Client: My target is Avd, a diversity-generating retroelement protein from Planctomycetota, and I have an 84-residue minibinder for it.

The target sequence, possibly a single domain: MSESKNHQELIVITKTYDLILWSCNHTGKFPRNHRFVLGERLERNLYDLLELLIRSKYTKQRLELLEQANLLLEVLRFQMRLAKDLKCLKAESYGFAARALEEIGKLLGSWIKSSRPKV

The starting binder: SEAEEDAAENASLRAEIEEYLRRVEDPESRAQLEKLLPLVDRIEREDAEADEDDDDDDERRAFRRRVRRTLRLFVRLFAAELAQ

What is the site like?

Consultant: It is mostly helical. The target offers nonpolar and aromatic side chains, including Leu10, Ile13, Tyr17, Leu21, Tyr47, Leu50 and Ile54, alongside charged ones such as Asp18, Glu40, Arg44 and Glu51. The binder meets them with its second and third helices. Every structure and binding effect here is a computed prediction rather than a laboratory measurement.

Client: Each round makes a swap in the working design, meaning the best binder so far. Is Phe74→Arg better, worse or the same for binding?

Consultant: Far worse, by prediction. Phe74 lies against target Ile13, Tyr17 and Ile54, and with arginine no reliable pose emerges. That greasy patch probably cannot accommodate a charge.

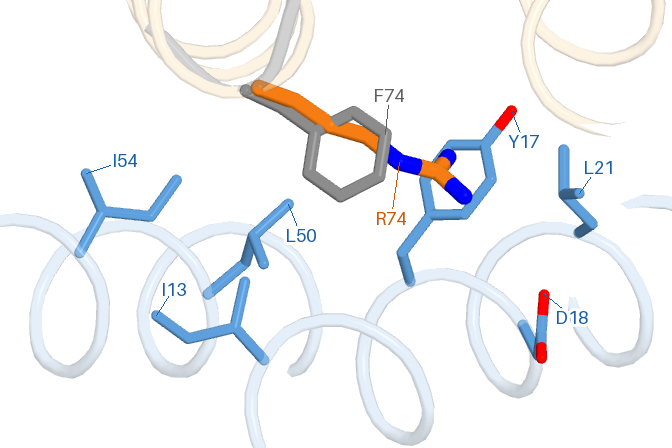
Phe74→Arg overlaid on the working design's pose near target Ile13, Tyr17 and Ile54, with the old side chain gray, the new one orange and target residues blue. In every panel, a dashed line is a polar contact in that particular model; the text follows the consensus of the predictions, so the two can differ.

Client: I need something at least as good as the working design. Does Arg60→Gly clear that bar?

Consultant: No, it is predicted to fall short. Arg60 rests on target Glu40 and forms a salt bridge with it, whereas glycine only grazes target Arg44. Losing that charge pair is a likely cost, and glycine also tends to weaken helices.

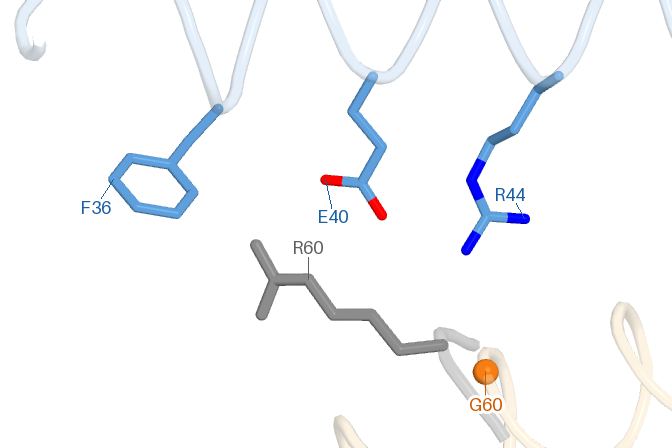
Arg60→Gly with target Phe36, Glu40 and Arg44.

Client: Does Leu36→Val leave binding intact?

Consultant: Yes, and predicted binding improves, so this becomes the working design. Valine keeps leucine's packing and backbone hydrogen bond with target Tyr17. Binder Lys35 and Leu39 gain contacts with that tyrosine, while binder Gln32 loses its backbone bond to it and some packing disappears elsewhere. The shorter side chain may let the helix settle more favorably.

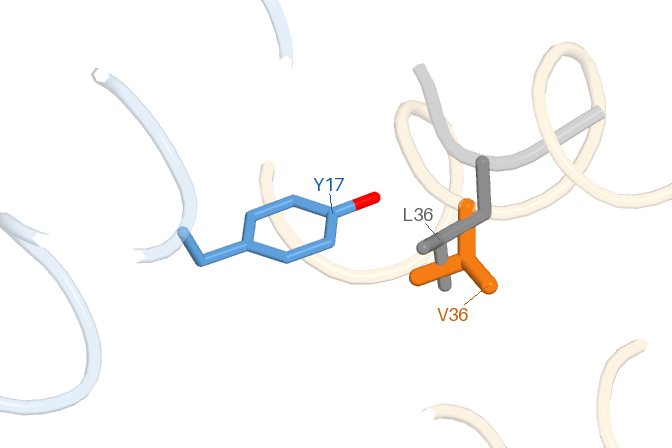
Leu36→Val beside target Tyr17.

Client: How does Arg66→Gln compare?

Consultant: It is predicted to bind about the same, so Arg66 stays. Salt bridges to target Asp48 and Glu51 give way to a hydrogen bond with Asp48. Binder Arg69 picks up Glu51, which may compensate.

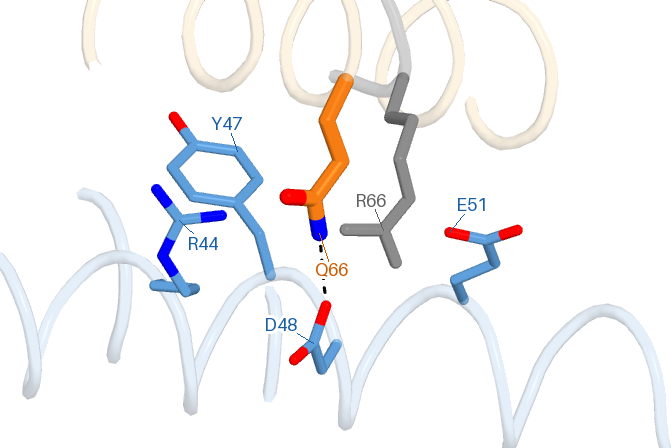
Arg66→Gln with target Asp48 and Glu51.

Client: Does Arg66→Leu at least match the working design?

Consultant: No, the prediction puts it lower. Binder Arg69 again pairs with target Glu51, but leucine makes only glancing contact with the two acids and, unlike glutamine, cannot hydrogen-bond to Asp48. This spot seems to prefer a polar side chain.

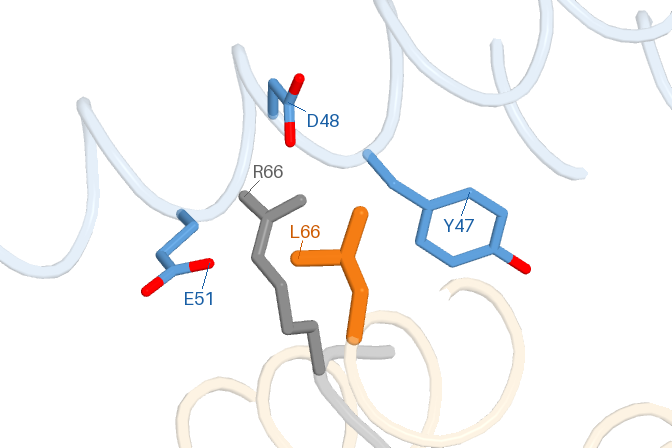
Arg66→Leu near target Tyr47, Asp48 and Glu51.

Client: Does binding survive Val67→Ile?

Consultant: Yes, essentially untouched in the model, and the swap is not carried forward. Both residues sit against target Tyr47, so the extra carbon apparently adds little.

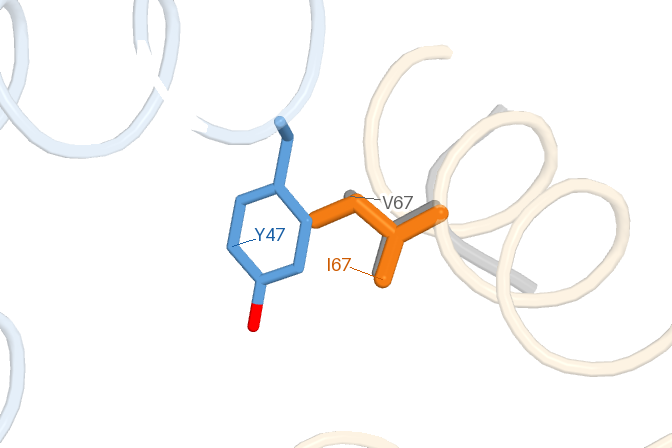
Val67→Ile beside target Tyr47.

Client: Is Leu73→Ile better, worse or the same?

Consultant: Worse, as modelled. Either side chain packs against target Ile54, so the contacts don't explain it. Isoleucine branches nearer the backbone and may suit this helical position less well.

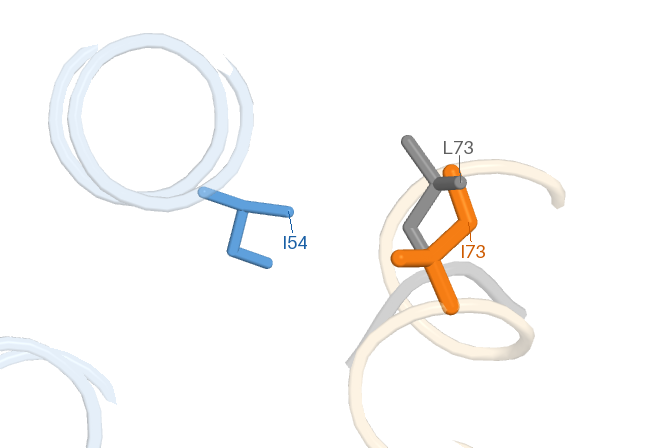
Leu73→Ile beside target Ile54.

Client: Does Lys35→Trp clear the bar?

Consultant: No, it is predicted to fall far short, with no dependable pose. Lys35 lies along target Tyr17 and Leu21, bonds to Tyr17 through the backbone and forms a salt bridge with target Asp18. Tryptophan lacks the charge and is probably too bulky.

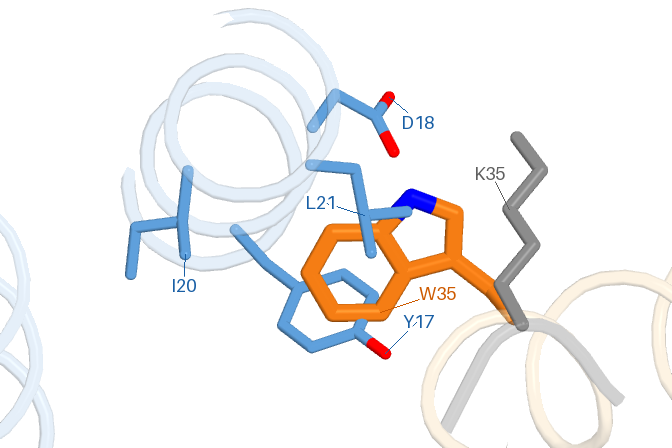
Lys35→Trp overlaid on the working design's pose near target Tyr17, Asp18 and Leu21.

Client: Does Thr70→Phe preserve binding?

Consultant: No, predicted binding is severely impaired. Threonine fits against target Leu50 and Glu51, while the phenylalanine variant finds no convincing placement. There is probably too little room for a ring.

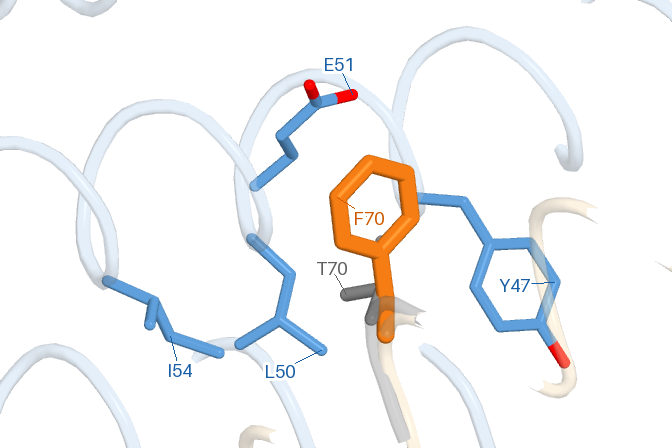
Thr70→Phe among target Tyr47, Leu50, Glu51 and Ile54.

Client: Where does Phe63→Leu land?

Consultant: Below the working design in predicted binding. Phe63 spreads across target Arg44 and Tyr47, but leucine just brushes Arg44. A broad, flat ring seems to cover that surface better.

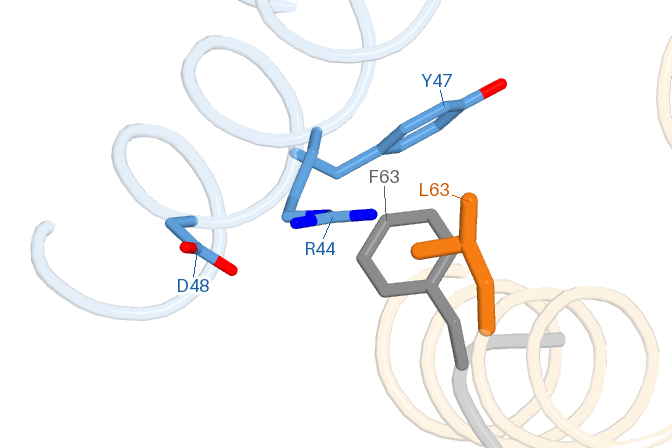
Phe63→Leu with target Arg44, Tyr47 and Asp48.

Client: Is Val67→Ser at least as good as what I have?

Consultant: Yes, it is predicted to surpass it, and it joins Val36 in the working design. Serine still touches target Tyr47. Binder Leu39, Thr70 and Leu71 gain packing on target Cys24, Tyr47 and Tyr17 respectively, although binder Arg66 loses both salt bridges. Since the larger isoleucine brought no gain, a small side chain may be letting its neighbors move closer.

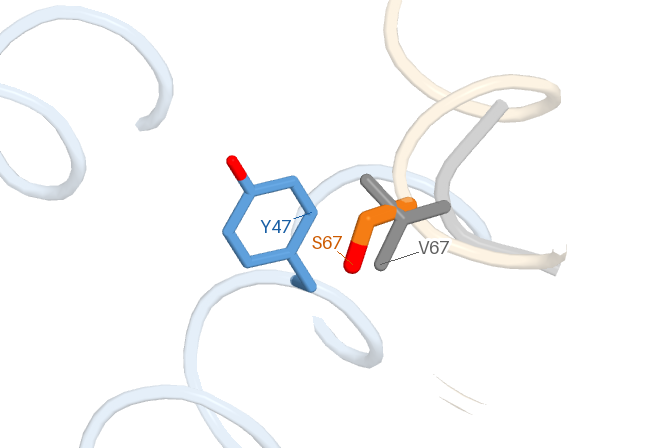
Val67→Ser beside target Tyr47.

Client: Does Leu39→Ala leave binding intact?

Consultant: Yes, the prediction hardly moves, and Leu39 stays. Leucine touches target Tyr17, Leu21 and Cys24, while alanine scarcely reaches the target. Those contacts apparently contribute less than the structure suggests.

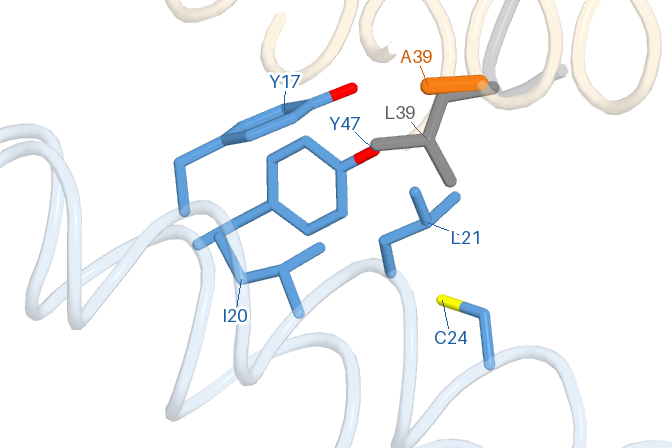
Leu39→Ala near target Tyr17, Leu21 and Cys24.

Client: Is Pro38→Gly better, worse or the same?

Consultant: Far worse, by prediction. Proline only skims target Leu21, and glycine makes no lasting contact. However, binder Lys35 loses its bonds to target Tyr17 and Asp18, and binder Leu39 leaves target Cys24. Rigid proline may hold this stretch in a shape that flexible glycine cannot maintain.

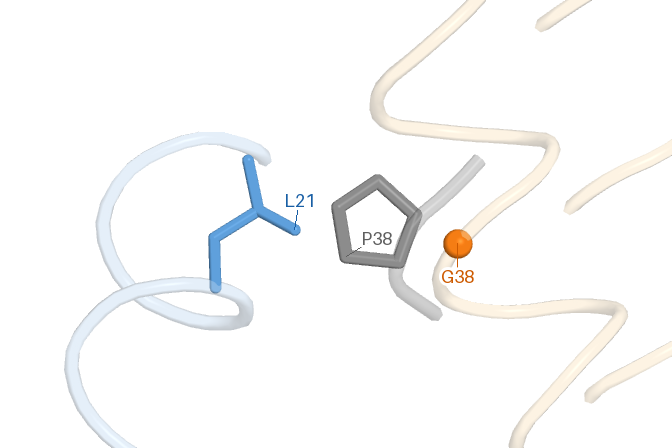
Pro38→Gly near target Leu21.

Client: Does Phe74→Val meet the working design's standard?

Consultant: No, it is predicted to miss by a wide margin. Valine keeps target Tyr17 and touches Leu50 but gives up Ile13, and binder Leu71 loses Tyr17. Taken with the arginine result, this suggests the position needs both bulk and nonpolar character.

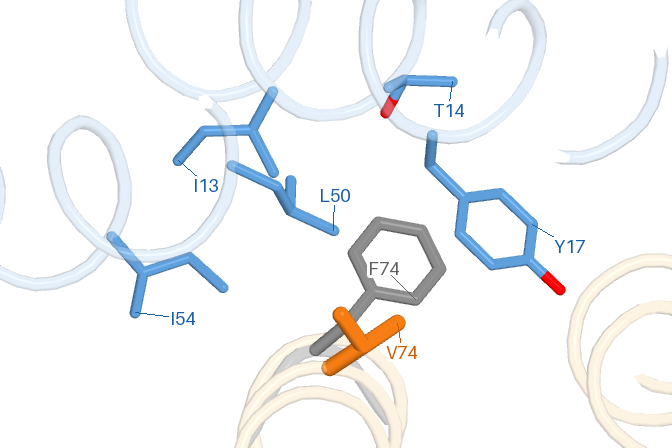
Phe74→Val among target Ile13, Tyr17, Leu50 and Ile54.

Client: Does binding hold up with Thr70→Lys?

Consultant: No, the model shows a large loss. Lysine gains salt bridges to target Asp48 and Glu51, but threonine's contact with target Leu50 goes, as does binder Leu73's with target Ile54. As with phenylalanine, size is the likely problem, and the new charge pairs don't make up for it.

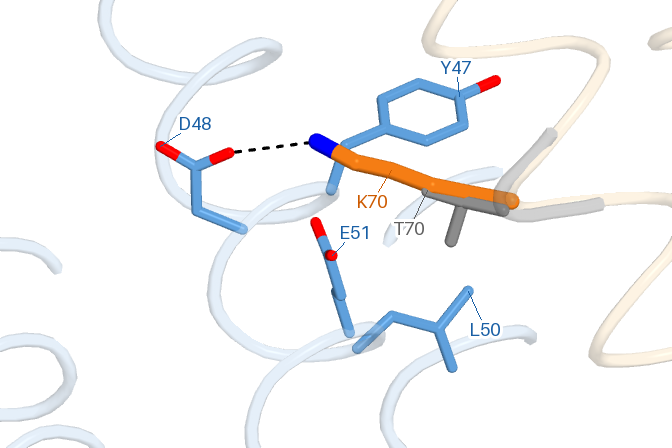
Thr70→Lys with target Tyr47, Asp48, Leu50 and Glu51.

Client: How does Glu59→Trp compare?

Consultant: It is expected to bind worse. Glu59 packs against target Arg44 and forms a salt bridge with it, while tryptophan hardly meets it. The opposite charge seems more useful here than a large ring.

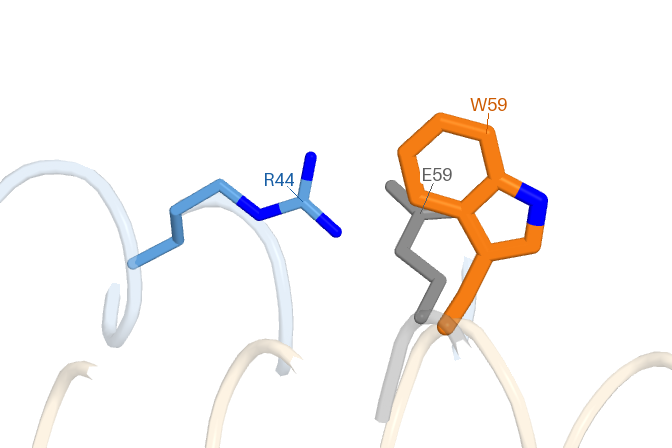
Glu59→Trp beside target Arg44.

Client: Does Leu77→Phe clear the bar?

Consultant: Yes, it is predicted to exceed it, so the working design takes on Phe77. Both residues contact target Leu10, Ile13, Lys57 and Tyr58. With the partners unchanged, the gain may come from the larger ring filling the space between them more fully.

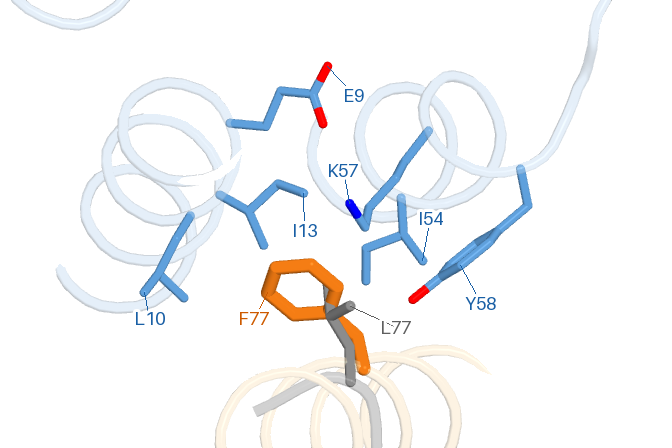
Leu77→Phe among target Leu10, Ile13, Lys57 and Tyr58.

Client: Does Gln32→Leu leave binding intact?

Consultant: No, predicted binding drops sharply. Leucine keeps the contact with target Thr14 and adds Tyr17, but glutamine's hydrogen bond to target Asp18 disappears, and binder Phe78 comes off target Leu10. Putting a nonpolar group beside that acid is probably costly.

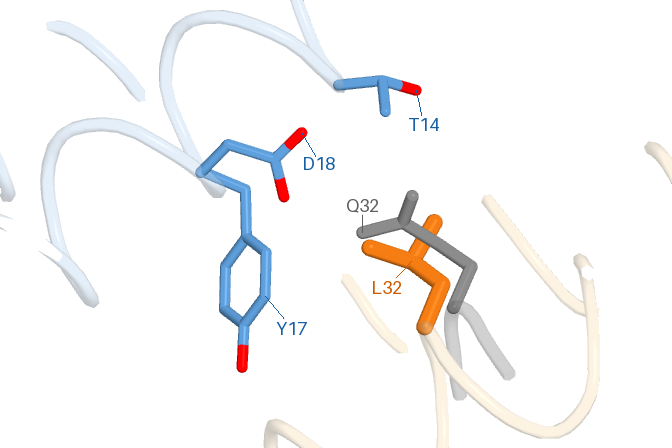
Gln32→Leu with target Thr14, Tyr17 and Asp18.

Client: Is Phe63→His better, worse or the same?

Consultant: Worse, as modelled. Phenylalanine covers target Glu43, Arg44 and Tyr47, whereas histidine keeps only Arg44. Like leucine, it loses Tyr47, which suggests that a smaller side chain cannot span this surface.

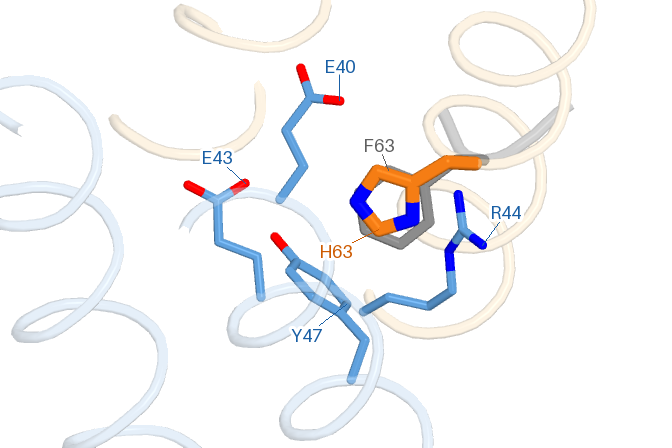
Phe63→His with target Glu43, Arg44 and Tyr47.

Client: Which design is best overall?

Consultant: The one carrying Leu36→Val + Val67→Ser + Leu77→Phe. It is predicted to bind far better than the starting binder, with a confidently modelled interface.

Its sequence is: SEAEEDAAENASLRAEIEEYLRRVEDPESRAQLEKVLPLVDRIEREDAEADEDDDDDDERRAFRRRSRRTLRLFVRFFAAELAQ

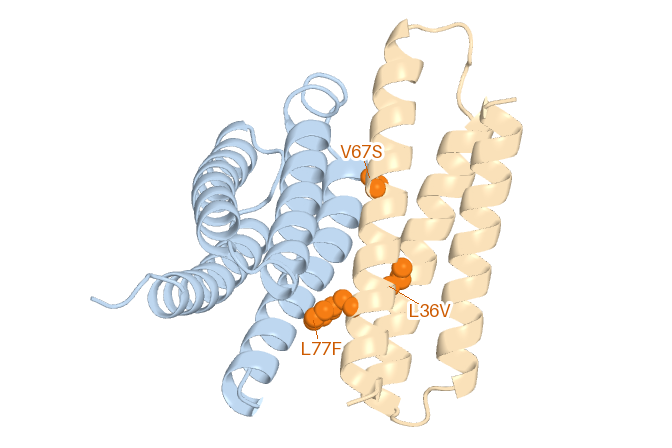
The whole final complex, with the target pale blue, the binder pale orange and the side chains that differ from the start as orange spheres.

Client: So what does this target want from a binder?

Consultant: The predictions favor three phenylalanines on the binder's third helix: Phe63 across target Arg44 and Tyr47, Phe74 against target Ile13 and Tyr17, and Phe77 among target Leu10, Ile13, Lys57 and Tyr58. Between them, they favor compact Ser67 and Thr70 near target Tyr47, and leucine over isoleucine at binder position 73.

On the second helix, they favor Val36 against target Tyr17, Gln32 and Lys35 as polar partners for target Asp18, and Pro38, probably for backbone shape. Binder Glu59 and Arg60, whose charges complement target Arg44 and Glu40, look worth keeping. Binder position 39 tolerates alanine, and position 66 tolerated glutamine but not leucine.

They argue against bulk at binder positions 35 and 70, smaller side chains at 63 and 74, a positive charge at 74, glycine at 38 or 60, and nonpolar replacements for the residues that pair with the target's charges.